# Designing a minibinder against Prp

The target is the ribosomal processing cysteine protease Prp from Lachnospiraceae.

Target sequence: MIVVTYEKSRESCSLRVEGHAGYAARGSDIVCAAASILFYTLANHLSARKEAEAQVTKRNGDAFLTAKGEEAEKDLALILTGFFLLQESYPEYVRVQKSPITP

Starting binder, the first template: SSLFDLDDDEDIVNFVIDASEFLADLLKKKGGSKSVKKILKKVVDTLIEILDKASKKSGDAAESFKKGLKQFKDYL

This is the structural model for those sequences.
Amino acid sequence: MIVVTYEKSRESCSLRVEGHAGYAARGSDIVCAAASILFYTLANHLSARKEAEAQVTKRNGDAFLTAKGEEAEKDLALILTGFFLLQESYPEYVRVQKSPITP
Amino acid sequence: SSLFDLDDDEDIVNFVIDASEFLADLLKKKGGSKSVKKILKKVVDTLIEILDKASKKSGDAAESFKKGLKQFKDYL
Repeated sequence: MIVVTYEKSRESCSLRVEGHAGYAARGSDIVCAAASILFYTLANHLSARKEAEAQVTKRNGDAFLTAKGEEAEKDLALILTGFFLLQESYPEYVRVQKSPITP
Repeated sequence: SSLFDLDDDEDIVNFVIDASEFLADLLKKKGGSKSVKKILKKVVDTLIEILDKASKKSGDAAESFKKGLKQFKDYL
């Protein structure tokens, strides 16, 4: 299962994409590809804007980004629509969840 | 191959094929939404960038996929 965890606050946001879909054989898993391209698209947009102060970490089966500012939150909101649609199409393979807020 | 496992040019082409299938499915199911069209356009731009970086010397396959992605974007 792919788990997508997001956080939005007034001045920052984060997105983590982790796991494996297990939808199809390696090299042909459309669900993994979809999750990866959604994350890459957000990471590219945030990294192109210096004011977003984007930090991106990627490794096999785990990707994480953080960014700052209202525009970064708008970019995340758009990409989250993509992840919610992915969950709707593949509910057994994708879960989108909000990160718990730390006090 | 697997989530974020893009180590060589052959893996990148397979990744673009799979991602394009996701785009086609999303367009078919939800293509009337302005938000969906925005997502599709941004994802297509990202896929073209990935192909450009991966295949400097390549590859009729890479150029064919870029042309197809550009036509798909124009159709949106």

All structures and binding effects here are computed rather than measured.

## The N-terminal loop and helix 1

The first candidate is L3E. Binder L3, in the N-terminal loop, lies against target V17, E18, C32, A35 and S36 and shares a backbone hydrogen bond with G61. In simulations, the variant binds far less favorably than the template. It has no reliable placement, probably because a charged side chain suits this partly nonpolar pocket poorly.

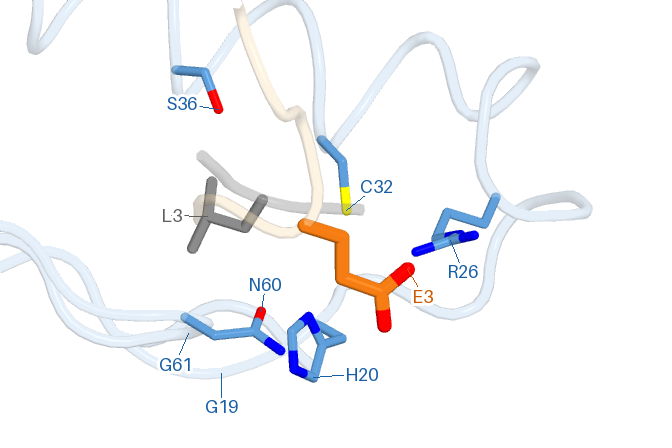
L3E near target C32, S36 and G61, with the old side chain gray, the new one orange and target residues blue. Only one of the repeated predictions is pictured each time, with dashes for its possible hydrogen bonds; the discussion ignores those that don't recur across predictions.

A19E+E21Y changes helix 1 residues that touch target I37 and I30, respectively. The predicted effect is strongly unfavorable, and the complex is uncertain. A carboxylate beside I37 is a plausible problem, but the tyrosine could also contribute.

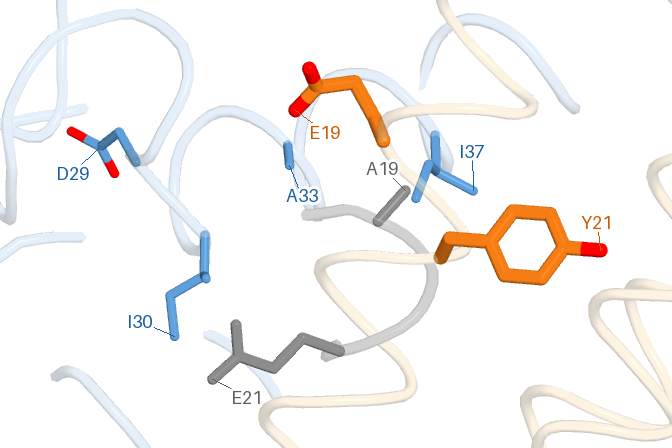
A19E+E21Y with target I30, A33 and I37.

F4Q replaces a loop residue that contacts target V17, S36, F39, Y40 and A63. This binder is predicted to underperform the template badly and finds no convincing fit. Polar glutamine likely cannot replace an aromatic ring among such hydrophobic neighbors.

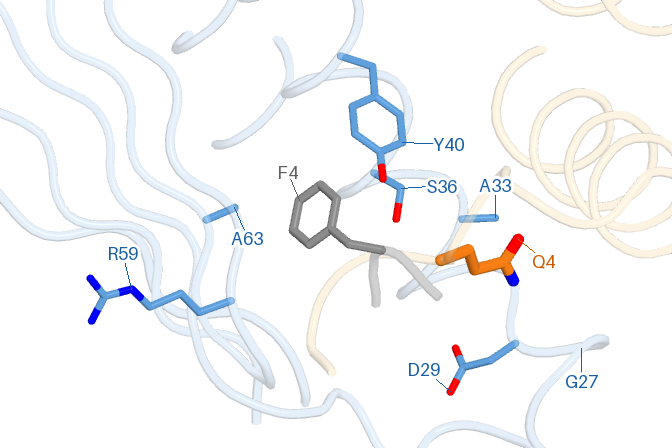
F4Q with target S36, Y40 and A63.

## The face formed by helices 1 and 2

In K29L+K38Y, the original helix 1 lysine grazes target S89, and the helix 2 lysine rests on L78. Computed affinity worsens sharply. Losing positive charge may matter, but without a dependable structure neither mutation can be singled out.

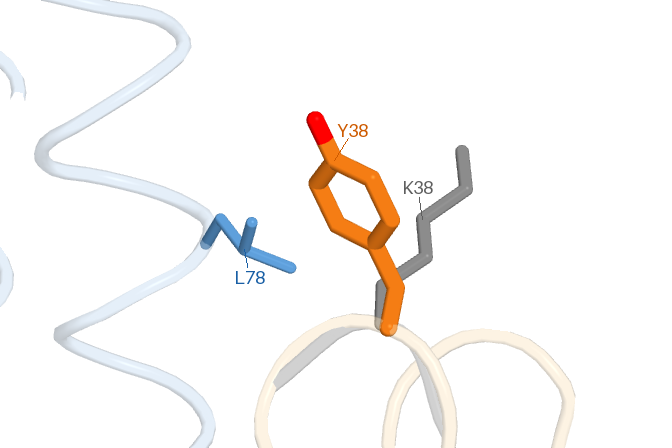
K38Y beside target L78.

V36W+K42S alters helix 2, where V36 brushes target L85 and K42 lies against H45 and L78. With these mutations, predicted affinity drops steeply and the binding mode is unresolved. Tryptophan may be too bulky for a valine's place, although the short serine could share the blame.

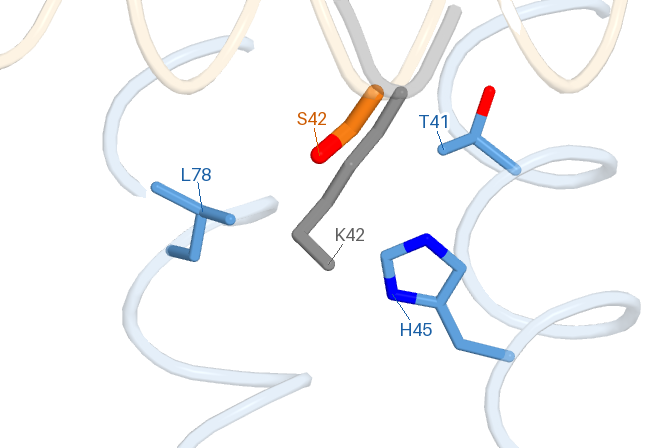
K42S with target T41, H45 and L78.

E49H replaces a helix 2 glutamate that hydrogen bonds to target N44. It renders the binder less potent in the prediction. H49 only skims N44, so the lost bond may contribute, though the cost could also be particular to histidine.

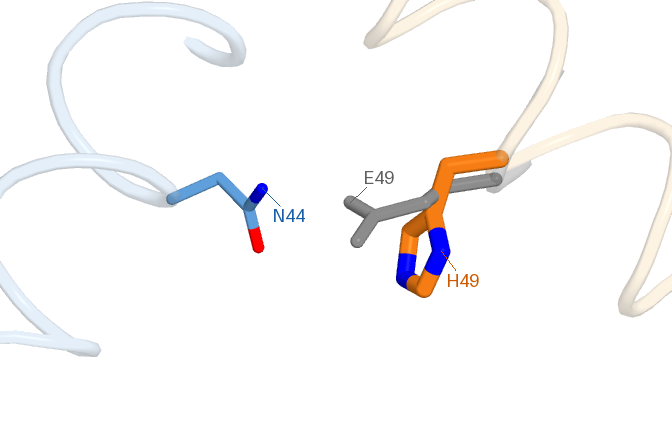
E49H beside target N44.

L26Q+L47Y changes a leucine on each helix, touching target L85 and I37, respectively. The simulated variant binds far less favorably than the template, with no trustworthy orientation. Either mutation could spoil a hydrophobic contact, glutamine through polarity and tyrosine through size.

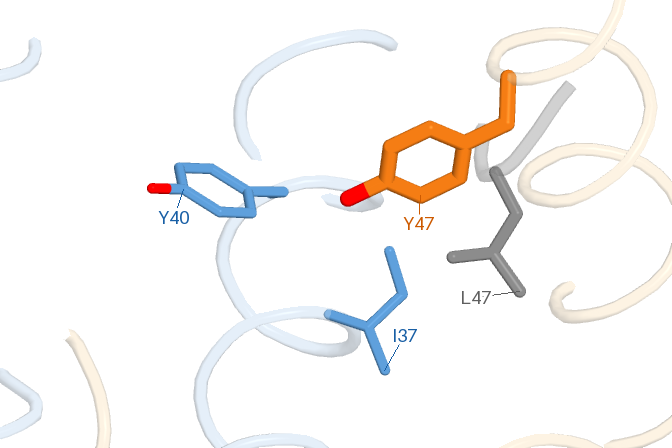
L47Y near target I37 and Y40, with the designs superimposed.

F22Y adds a hydroxyl to the helix 1 ring seated among target I30, A34, L38 and L86. Its computed effect is severely unfavorable, and the binder cannot be placed with confidence. The likely reason is that this nonpolar pocket offers the hydroxyl neither room nor a good hydrogen-bond partner. The starting binder remains the template.

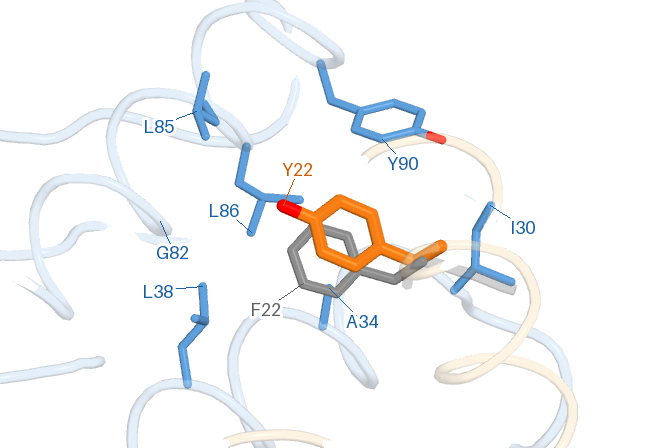
F22Y among target I30, A34, L38 and L86.

## The loop pocket and the rim near target S89

In S2F+D25H, the original loop serine hydrogen bonds to target N60, while D25 on helix 1 makes only glancing contact with S89 and Y90. The binder bearing both is predicted to outperform the template and replaces it.

Binder F2 settles against target V17, A35, S36 and A63, with a backbone hydrogen bond to G61, and H25 hydrogen bonds to S89. The loop also shifts: binder L3 gains target A63 and a backbone bond to S36, while F4 leaves S36 and F39. Filling the pocket from position 2 plausibly helps, but its effect cannot be separated from that of H25.

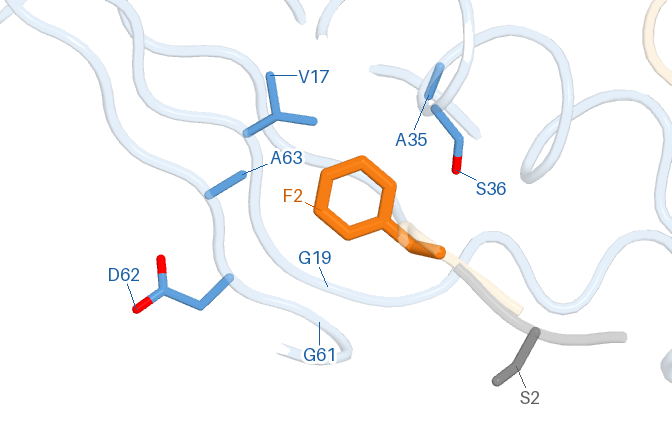
S2F near target V17, A35, S36, G61 and A63, with the designs superimposed.

F4Y changes a ring that now has no steady target contact. Predicted affinity improves, and the mutation joins the template. Y4 lies against target G27, C32 and A33, and its backbone hydrogen bonds to S36 and Y40. Elsewhere, binder F2 gains a backbone bond to target G19, S1 reaches G61 and N14 reaches G27, while L3 gives up its recent gains. Tyrosine seems to seat the whole loop better, so the benefit may extend well beyond its hydroxyl.

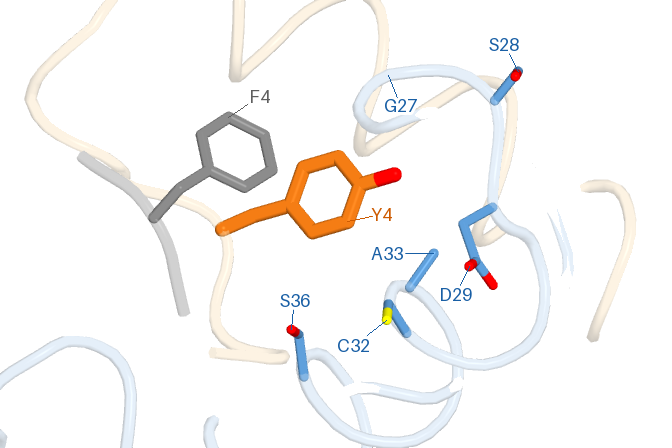
F4Y with target G27, C32, A33 and S36.

## The edges of the helical face

S35K lengthens a helix 2 residue that just reaches target L78 and T81. Modelled affinity is essentially preserved, and the template keeps serine. K35 contacts both residues more fully, but the gain may be offset by the cost of ordering a flexible side chain.

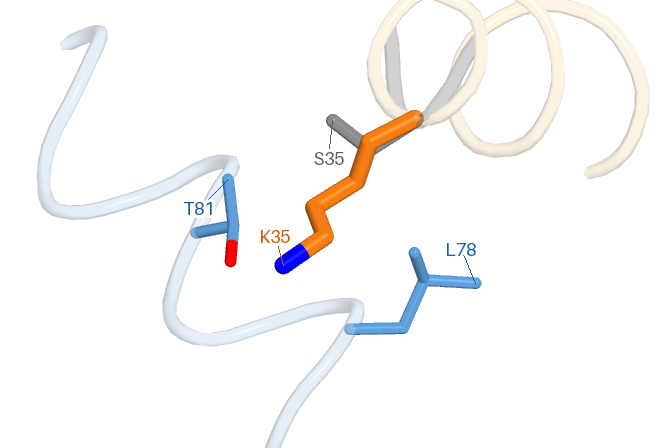
S35K beside target L78 and T81.

E21R+E49I replaces the glutamates that lean on target I30 and hydrogen bond to N44, respectively. The pair leaves predicted potency about the same and is not kept. R21 still touches I30, while I49 only grazes N44. Binder K42 switches to hydrogen bonding with target H45, and the loop loses some contact with C32 and G27. The N44 bond thus looks dispensable here, unless other changes compensate.

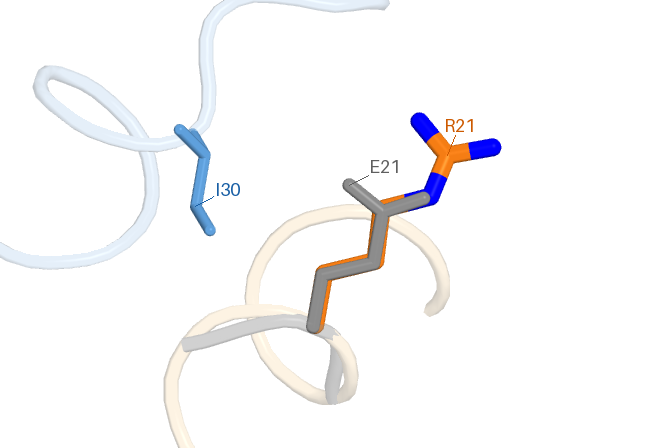
E21R beside target I30.

## The aromatic cluster around target A33

Y4R+F15Y changes both the loop tyrosine at target G27, C32 and A33 and the helix 1 phenylalanine covering A33, S36, I37 and Y40. In simulations, this candidate binds far less favorably and has no well-defined complex. Losing the ring at position 4 or burying a hydroxyl at position 15 could each explain it.

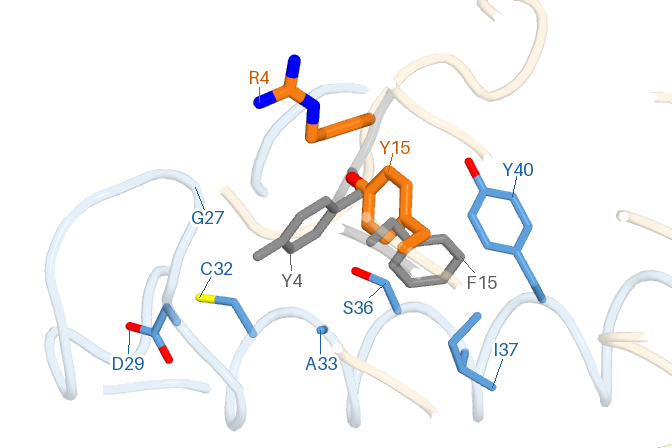
Y4R+F15Y with target C32, A33, I37 and Y40.

## The middle of helix 2

K42N shortens the lysine lying across target H45 and L78. Its predicted effect is roughly null, so K42 stays. N42 loses L78 but hydrogen bonds to H45, possibly an even trade. Binder F2 also loses its packing against target G61.

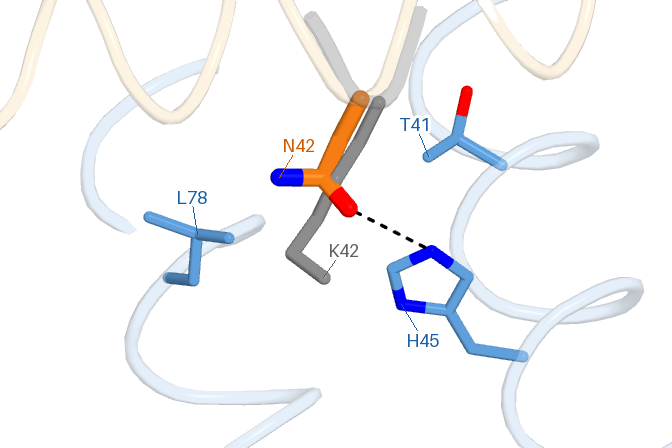
K42N with target T41, H45 and L78.

In I39L+V43L, the original I39 contacts target L78 and T81, and V43 contacts I37. This binder is predicted to outperform the template and takes its place.

L43 reaches target L38 and T41 as well as I37, whereas L39 retains only L78. Binder D18 loses contact with target A33, and K30 loses its salt bridge to E88. The longer side chain at 43 may fill the interface better, and leucine generally favors helices more than the beta-branched residues it replaces. Neither mutation is tested alone.

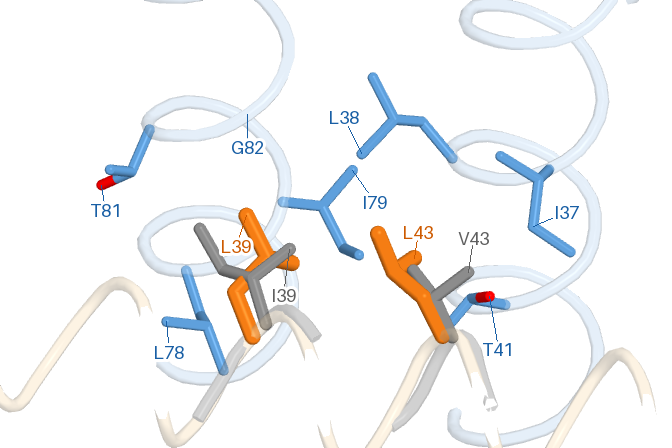
I39L+V43L with target I37, L38, T41, L78 and T81.

K42N is now made on this template, where K42 still touches target H45 and L78. Computed affinity is about maintained, and lysine is retained. N42 again exchanges L78 for a hydrogen bond to H45. Binder K30 regains its salt bridge to target E88, while N14, F22 and K29 lose packing against G27, L38 and E88, respectively. The repeat suggests that position 42 accepts either way of engaging H45.

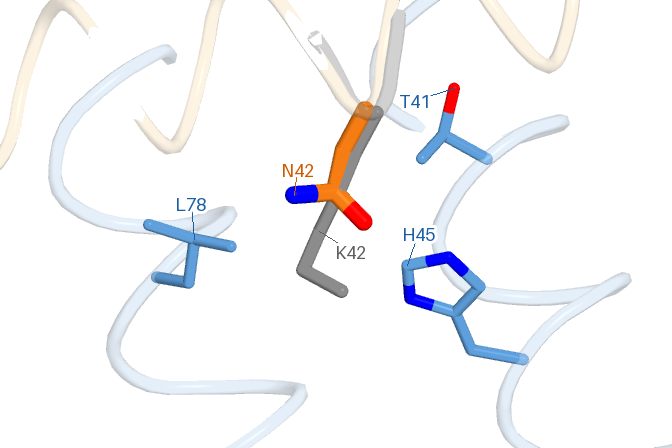
K42N near target T41, H45 and L78.

## The interface as a whole

The best design carries S2F+F4Y+D25H+I39L+V43L and is predicted to bind far better than the start, with a confidently modelled interface.

Final sequence: SFLYDLDDDEDIVNFVIDASEFLAHLLKKKGGSKSVKKLLKKLVDTLIEILDKASKKSGDAAESFKKGLKQFKDYL

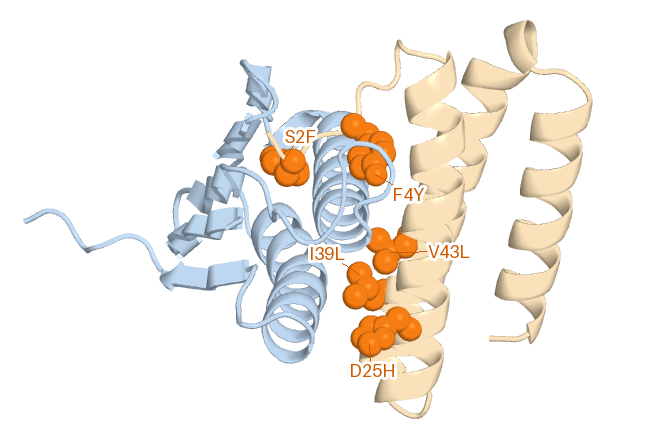
The final complex, with the target pale blue, the binder pale orange and side chains that differ from the start as orange spheres.

The predictions favor a binder loop with F2 in the target's V17/A35/A63 pocket, leucine at 3, and Y4 against C32 and A33, supported by backbone hydrogen bonds. In the starting loop, glutamate at 3 or glutamine at 4 is very costly.

On the helices, they favor closely fitted nonpolar side chains: F15, A19, L43 and L47 around target I37, F22 in the I30/A34/L38/L86 pocket, L26 on L85, and L39 on L78. Avoid even an added hydroxyl at 22. Extra polarity or much greater bulk elsewhere on this face also looks risky, though that evidence comes from paired mutations.

At the rim, the favored design uses polar residues, with H25 bonding to target S89 and K29 pairing with E88. Binder positions 35 and 42, and probably 21, tolerate some substitutions, while histidine at 49 is disfavored. An extra rim contact, as S35K shows, need not improve predicted binding.